# Nanobody design against an archaeal PadR domain

The target was an archaeal transcription regulator PadR N-terminal domain-containing protein.

Target sequence: MKRGRPVSSQIRQNIIEILYFLGKSYGYDIYKVYMAVFPKITMRSVYYQLRKGVELEELKVERVIKEKGNYSWGSEAEKIYYKLGANAKPSGDKRIREYLEKIGKHGKD

Starting nanobody, numbered sequentially rather than by an antibody scheme: EVQLVESGGGLVQTGDSLRLSCAASGSDFIIISSAWFRQAPGKQRELVARVFINGDTTYADFAKVRFTISRDTAKQTVYLQMSSLRPEDTAVYYCAVLIQLEQYWGQGTQVTVSS

Computed backbone of the complex, before any changes:
Amino acid sequence: MKRGRPVSSQIRQNIIEILYFLGKSYGYDIYKVYMAVFPKITMRSVYYQLRKGVELEELKVERVIKEKGNYSWGSEAEKIYYKLGANAKPSGDKRIREYLEKIGKHGKD
Amino acid sequence: EVQLVESGGGLVQTGDSLRLSCAASGSDFIIISSAWFRQAPGKQRELVARVFINGDTTYADFAKVRFTISRDTAKQTVYLQMSSLRPEDTAVYYCAVLIQLEQYWGQGTQVTVSS
């Protein structure tokens, strides 16, 4: 019987897989996909693993983007976008592709 | 705001080929996937093909041999090359893109294949 990855490594690998399909994205979108596809985690865990991934060069900060909108605190919010870094080893997890295909079929008839 | 402009539809004969195009303009959001769907009269809209930003593709069974999805990322354009067209392929073909986990749709272009 093969040993699985440690839990924290698996969480970060799942985030790597998500970004492989999203290209680049910010923490909340990554979290939404994670919660739809994998065992539940906290938003705090997502941000911790994003920081760790950048430290390990599995992820890169792409840029900080201000978005305009009607937020409760004002007309803009800052988003930190992440993409895969040089040390990422995505496998192309089909569970994520299947989820994205599911939501891409819903224009919610 | 993203806008999708489809082109390339029309009336053709059985056995003909067509290339559909869909150009995305507007926002600088990331397009996660681009897809073609079709809807024939009296039928539900169905996936024809999808291409993801990472290059993965998905085809409906009826499309796997005769249709090819491709994209030009510099032009933000997705294509559907349709070959060996049959009357059963008659439908409105819709371009769709997934941005920030929401699907956006074009207006559709009619493809009619006569026998």
């Amino acid at each position: 019987m093969k040993r699985g990855r440690p839990v924290s490594s698996q969480i970060r690998q799942n985030i790597i897989e998500i970004l492989y399909f999203l290209g680049k994205s910010y923490g909340y979108d990554i979290y939404k996909v994670y919660m739809a596809v994998f065992p539940k985690i906290t938003m705090r865990s997502v941000y911790y693993q994003l920081r760790k991934g950048v430290e390990l060069e599995e992820l890169k900060v792409e840029r900080v983007i201000k978005e305009k909108g009607n937020y409760s605190w004002g007309s803009e919010a800052e988003k930190i976008y992440y993409k895969l870094g040089a040390n990422a080893k995505p496998s192309g997890d089909k569970r994520i592709r299947e989820y994205l295909e599911k939501i891409g079929k819903h224009g919610k008839d | 705001e993203v806008q999708l402009v489809e082109s390339g539809g029309g009336l053709v004969q059985t056995g003909d080929s067509l290339r559909l195009s869909c150009a995305a303009s507007g926002s600088d959001f990331i397009i996660i996937s681009s897809a073609w769907f079709r809807q024939a009269p009296g039928k539900q809209r169905e996936l024809v093909a999808r291409v993801f930003i990472n290059g993965d593709t998905t085809y409906a069974d009826f499309a796997k041999v005769r249709f090819t999805i491709s994209r030009d990322t510099a032009k933000q354009t997705v294509y559907l090359q349709m070959s060996s067209l049959r009357p059963e392929d008659t439908a409105v073909y819709y371009c769709a893109v997934l941005i920030q986990l929401e699907q956006y749709w074009g207006q559709g272009t009619q493809v009619t294949v006569s026998s």

All structures and outcomes described here were computed, and none was measured experimentally.

## Loop contacts around target Leu22 and the C-terminal helix

In round 1, scoring T58N+L98I suggested much poorer binding than the parent, the best design so far. Binder Thr58 had hydrogen-bonded to target Glu101, and binder Leu98 had packed against target Leu100 and Ile103. The variant had no reliable pose, so neither change could be singled out.

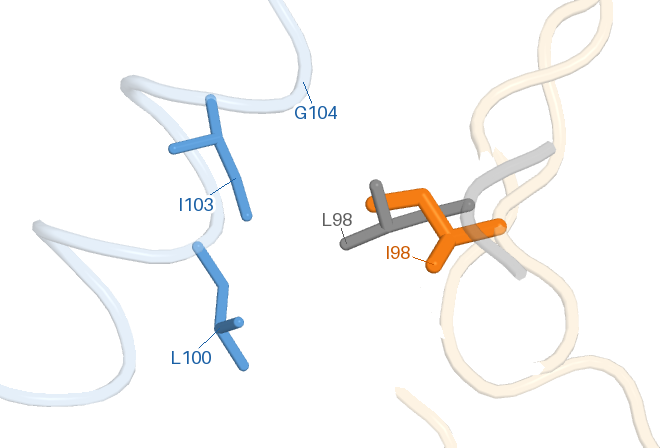
L98I overlaid on the parent's pose near target Leu100, Ile103 and Gly104, with the old side chain gray, the new one orange and target residues blue. Throughout, dashed lines are the polar contacts of just the one model drawn; the text goes by what most predictions agree on, which may be fewer bonds.

In round 2, the F29H+I32F variant lost heavily to the parent on predicted affinity. In CDR1, Phe29 had made no steady contact, while Ile32 had rested on target Leu22. An aromatic ring may have been too bulky there, though the variant could not be placed with confidence.

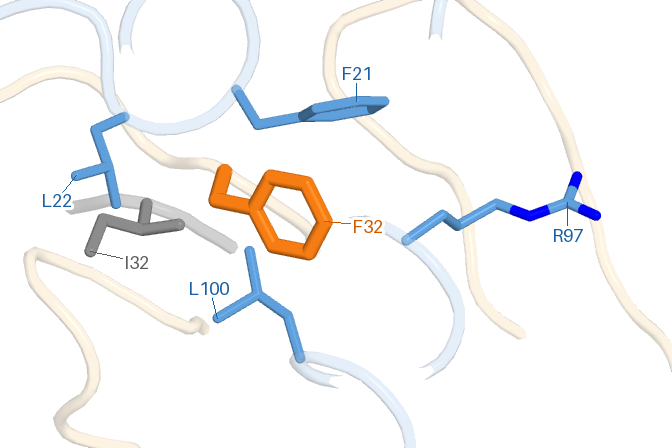
I32F near target Phe21, Leu22, Arg97 and Leu100.

Round 3 introduced I32Y+F52Q+N54M+Q103T, and predicted binding declined sharply. No dependable complex emerged. Among the residues replaced, CDR2 Phe52 had packed against target Phe21, Arg97, Leu100 and Glu101. Glutamine offers much less nonpolar surface, a plausible cost, but the other three changes also removed contacting side chains.

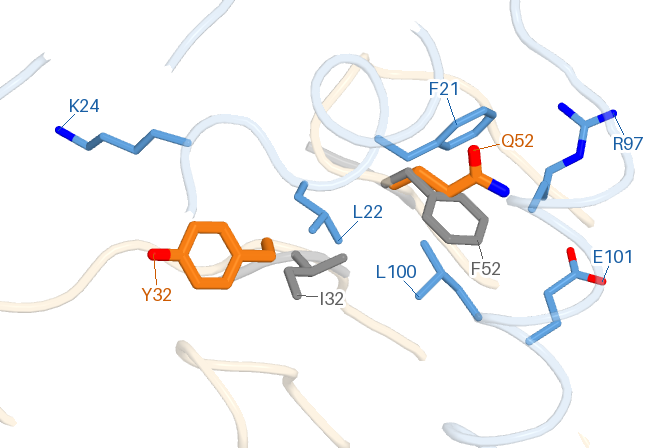
F52Q and I32Y overlaid on the parent's pose near target Phe21, Leu22, Arg97 and Leu100.

## Around target Phe21, Arg97 and Gly104

Round 4's D28N+D56S was predicted to leave binding about the same, and the parent was kept. Binder Asp56 had formed a salt bridge with target Arg97, whereas serine only brushed Arg97 and Phe21. Binder Asn28 grazed target Lys66, where aspartate had no steady partner. The salt bridge therefore seemed dispensable.

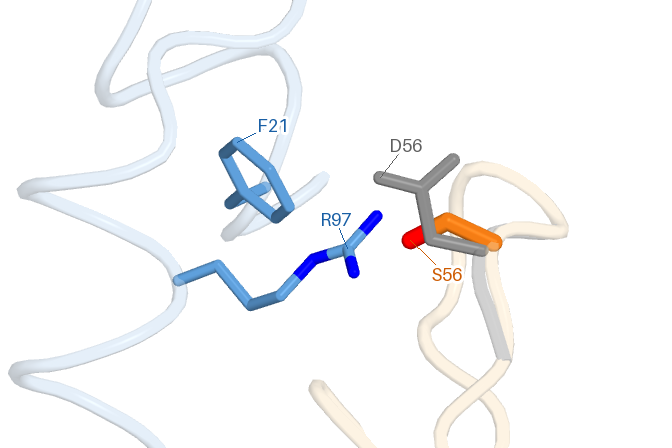
D56S beside target Phe21 and Arg97.

In round 5, Q100Y+Q103Y fell far behind the parent on predicted affinity. In CDR3, Tyr103 packed on target Ile103 and Gly104 but lacked the glutamine's hydrogen bond to the Gly104 backbone. Binder Tyr100, like the glutamine before it, only skimmed target Asp29 and Tyr81. These contacts did not clearly explain so large a drop.

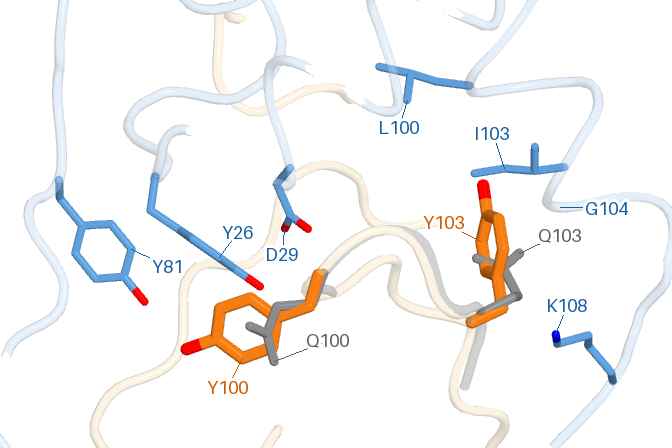
Q103Y and Q100Y near target Asp29, Tyr81, Ile103 and Gly104.

Round 6 brought N54V+Q100V+L101K+Q103N, with a steep decline in expected binding and no trustworthy pose. Binder Asn54 had lain against target Tyr20 and Phe21, and binder Leu101 against target Lys32, Val33 and Ile103. Putting a lysine beside Lys32 and two hydrophobic residues may have hurt, although it was only one of four changes.

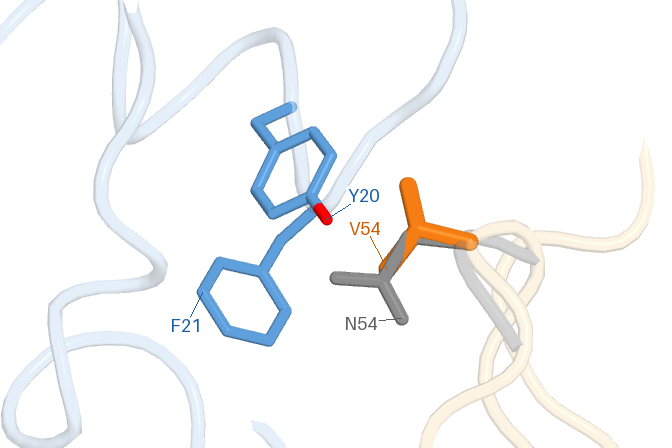
N54V overlaid on the parent's pose beside target Tyr20 and Phe21.

In round 7, scoring I30T+D56V+T57K+Q103V suggested better binding, and this variant became the parent. Binder Val103 gave up the hydrogen bond to target Gly104 and packed on Gly104 and Gly107, whose lack of side chains may suit a compact neighbor. Binder Thr30 kept the contact with target Lys24, Val56 traded the salt bridge for light contact with target Phe21 and Arg97, and position 57 stayed off the interface. Binder Asn54 also gained a hydrogen bond to the backbone of target Tyr20. No single change could be credited.

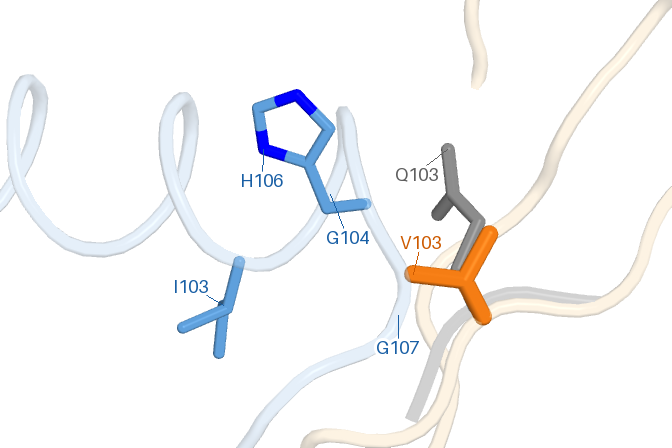
Q103V near target Ile103, Gly104 and Gly107.

## CDR3 near target Asp29 and CDR2 near Tyr20 to Gly23

In round 8, Q100E lost badly to the new parent on predicted affinity, leaving the pose uncertain. Binder Gln100 had only lightly touched target Tyr26, Asp29, Lys79 and Tyr81. Glutamate is nearly the same shape, so repulsion from Asp29 or loss of the amide's hydrogen-bond donor may have been responsible.

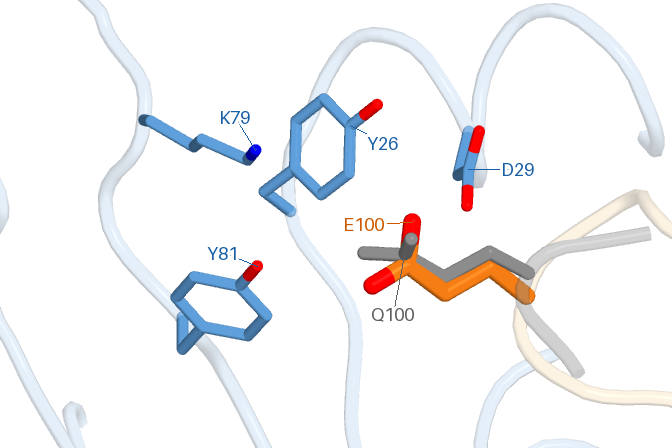
Q100E overlaid on the parent's pose near target Tyr26, Asp29, Lys79 and Tyr81.

Round 9 made the change N54L, and modelled binding dropped sharply, with no credible placement on the target. Leucine is close to asparagine in size but cannot make its side-chain hydrogen bond to the backbone of target Tyr20. Nonpolar packing against Tyr20 and Phe21 was apparently no substitute.

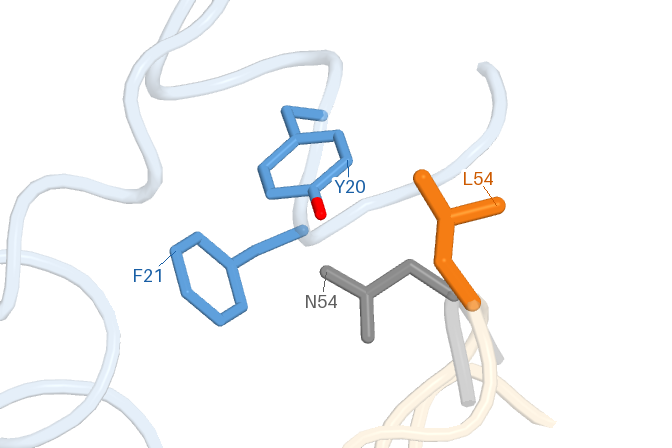
N54L overlaid on the parent's pose beside target Tyr20 and Phe21.

For round 10, scoring R50G+T58A+L101E+V103P pointed to far poorer binding. The changes removed binder Arg50's packing on target Glu101, trimmed the lightly contacting Thr58, put a charge in place of Leu101 and introduced a backbone-restricting proline at the Gly104 contact. Without a settled pose, their effects could not be separated.

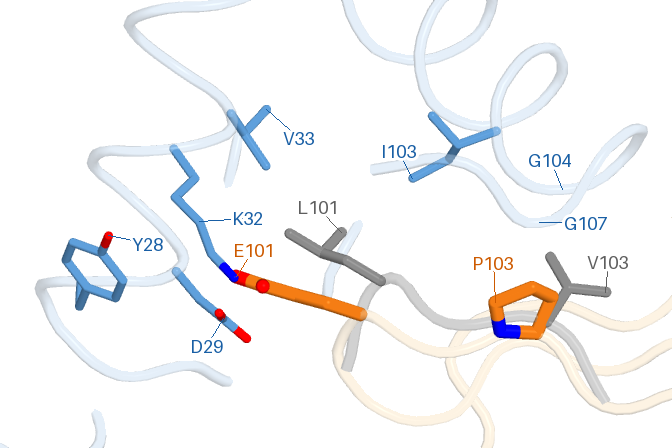
L101E and V103P overlaid on the parent's pose near target Lys32, Val33, Ile103 and Gly104.

In round 11, I53V beat the parent on predicted affinity and replaced it. In CDR2, Ile53 had packed on target Gly23, while valine, one carbon smaller, lightly touched Phe21, Leu22 and Gly23. The shorter side chain may have let the loop settle more comfortably, although the contacts alone did not show why it helped.

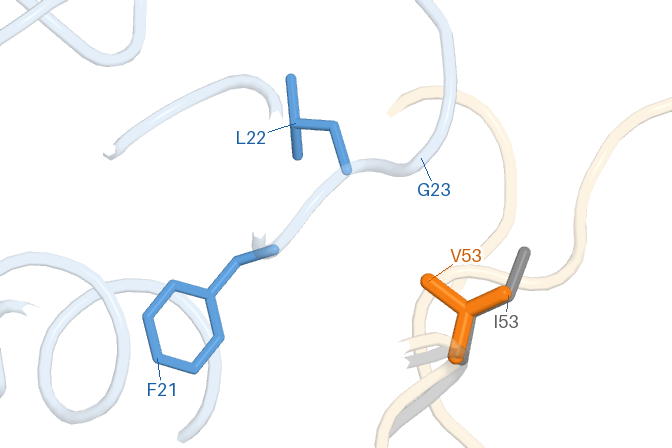
I53V beside target Phe21, Leu22 and Gly23.

## The target Glu101 edge and the Val33 patch

Round 12 introduced V53L+T58N, and predicted binding declined. Binder Leu53 made the same glancing contacts as valine. Binder Asn58 only brushed target Glu101, to which the parent's Thr58 had hydrogen-bonded, and binder Thr30 lost its packing on target Lys24. Either the lost bond or the extra bulk at position 53 could have contributed.

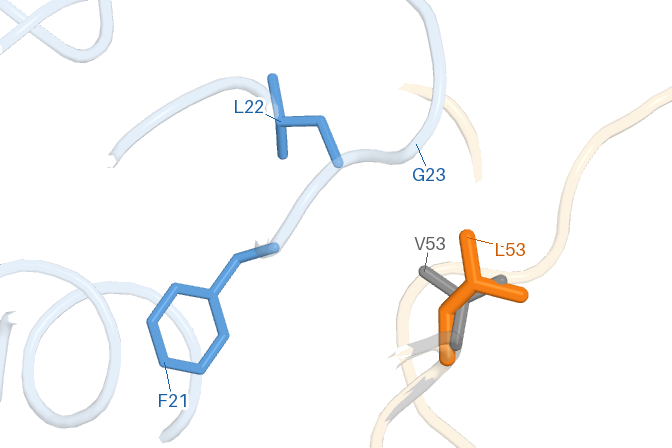
V53L beside target Phe21, Leu22 and Gly23.

In round 13, scoring T58R suggested much poorer binding. The change replaced the threonine bonded to target Glu101 with a long, positive side chain. Arginine could in principle pair with Glu101, but target Arg97 was also close. No convincing pose was obtained, so the cause remained open.

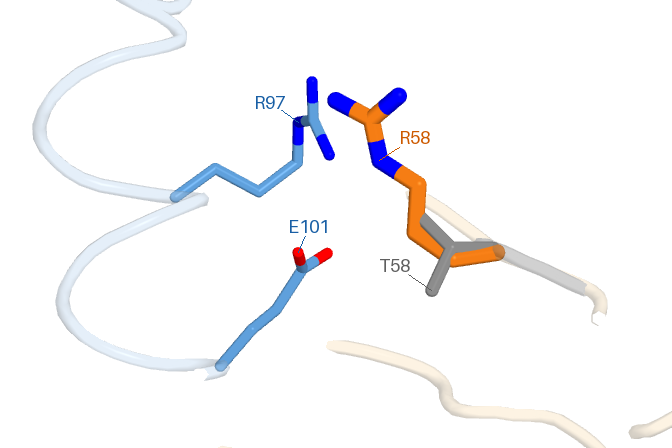
T58R overlaid on the parent's pose near target Arg97 and Glu101.

In round 14, L101M trailed the parent on predicted affinity. Binder Leu101 had packed on target Asp29, Lys32, Val33 and Ile103. Methionine kept Val33 but otherwise shifted to target Leu22 and Leu100, and binder Leu98 lost its contact with Ile103. This patch seemed to prefer leucine's branched shape to a flexible chain of similar hydrophobicity.

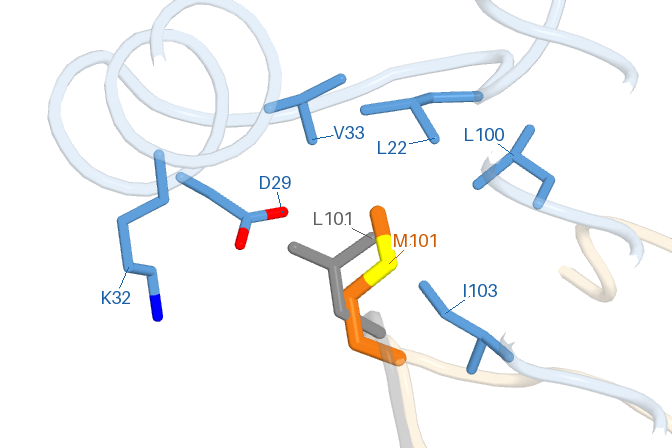
L101M among target Leu22, Lys32, Val33, Leu100 and Ile103.

## CDR1 and CDR2 around target Phe21 and Arg97

Round 15 combined F52W+V53I+T58V+Q100M, and expected binding fell steeply. Binder Trp52 reached the same four target residues as phenylalanine, and Ile53 returned to target Gly23. Binder Val58 packed on target Arg97 but could not hydrogen-bond to Glu101, and Met100 lost the bond that Gln100 made to target Tyr81 in this parent. Binder Arg50 and Leu98 also lost packing on target Glu101 and Ile103, respectively. Giving up two hydrogen bonds may have been part of the cost.

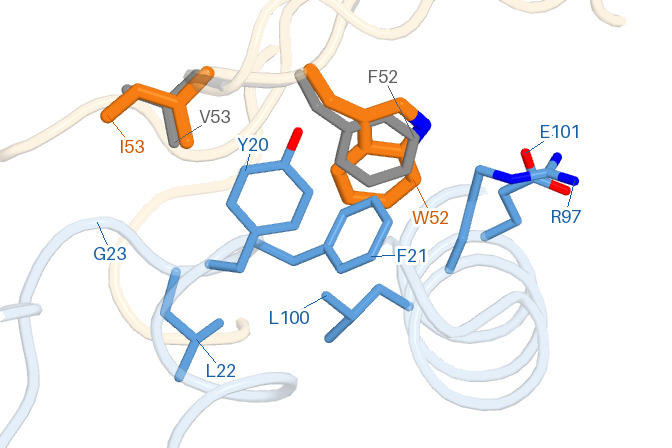
F52W and V53I near target Phe21, Gly23, Arg97, Leu100 and Glu101.

In round 16, scoring N54Y indicated far weaker binding. The tyrosine still packed on target Tyr20 but lost both the backbone hydrogen bond and the contact with Phe21. Framework Phe37 also came away from target Lys105. As with leucine, the result suggested that this site needed a small polar amide.

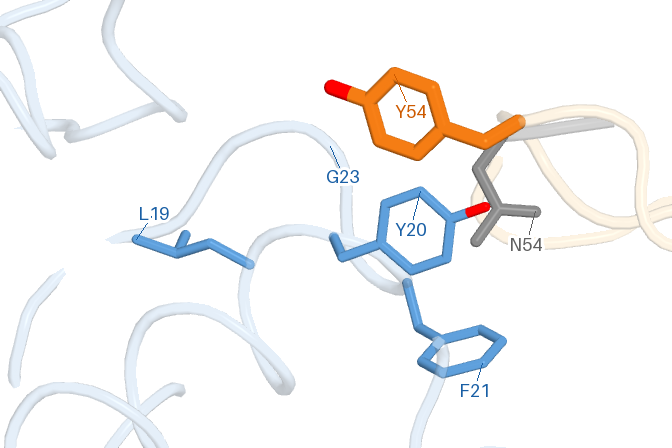
N54Y near target Tyr20, Phe21 and Gly23.

In round 17, I32L+V56F lost to the parent by a wide margin on predicted affinity. Binder Leu32 kept the contact with target Leu22, while Phe56 packed on target Arg97 instead of Phe21, where valine had rested. Binder Val53 gained packing on Leu22, and Thr30 lost it on target Lys24. The larger ring may have shifted the loops, but neither change was tested alone.

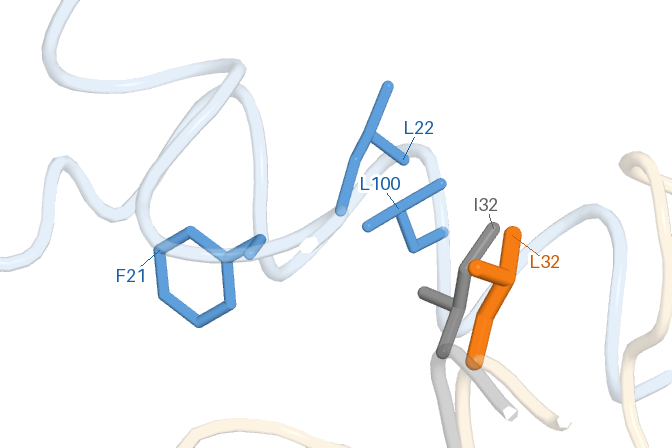
I32L near target Phe21, Leu22 and Leu100.

Round 18 introduced F29S+T58R, and predicted binding improved, so both changes were kept. Binder Arg58 replaced the threonine's hydrogen bond with a salt bridge to target Glu101 and packed on Arg97 despite their like charges. Framework Trp105 gained packing on target Lys105. Because T58R alone had fared very poorly on the same parent, F29S made the difference in this pairing. Neither Phe29 nor Ser29 steadily touched the target, so the effect was presumably indirect, perhaps through the shape of CDR1.

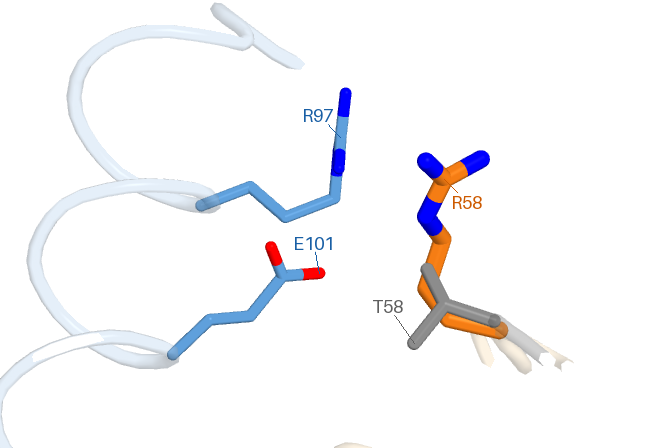
T58R beside target Arg97 and Glu101.

## The resulting design and the target's preferences

The best design was that of round 18, carrying F29S+I30T+I53V+D56V+T57K+T58R+Q103V. It had a confidently modelled interface and was predicted to bind far better than the starting nanobody.

Final sequence: EVQLVESGGGLVQTGDSLRLSCAASGSDSTIISSAWFRQAPGKQRELVARVFVNGVKRYADFAKVRFTISRDTAKQTVYLQMSSLRPEDTAVYYCAVLIQLEVYWGQGTQVTVSS

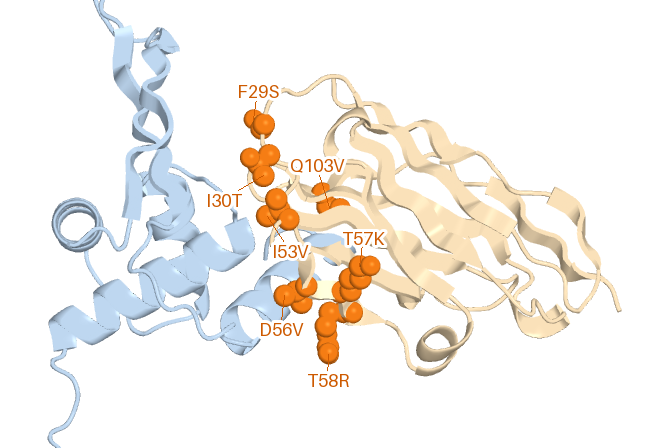
The whole final complex, with the target pale blue, the binder pale orange and side chains that differ from the start shown as orange spheres.

The predictions favored a nonpolar core of binder Phe52 against target Phe21, Arg97, Leu100 and Glu101, Ile32 on target Leu22, Leu98 on target Leu100 and Ile103, and Leu101 on target Asp29, Lys32, Val33 and Ile103. Of these, only Leu101 was changed alone, and even methionine did worse. Compact side chains suited the edges, with valine at binder positions 53, 56 and 103, though only Val53 was shown to help by itself.

The favored polar residues were binder Asn54, bonded to the target Tyr20 backbone, and the neutral Gln100 near target Asp29 and Tyr81. Arginine at binder position 58 paired with target Glu101 but was favored only alongside Ser29. Binder Arg50 on target Glu101, a salt bridge from binder Glu102 to target Lys108, and framework Phe37 and Trp105 on target Lys105 completed the interface.

The predictions argued most clearly against hydrophobic or aromatic replacements for Asn54, glutamate at binder position 100, and Arg58 with Phe29 retained. Every variant that placed a new or larger aromatic ring at the interface also fared much worse, although most of those carried other changes too.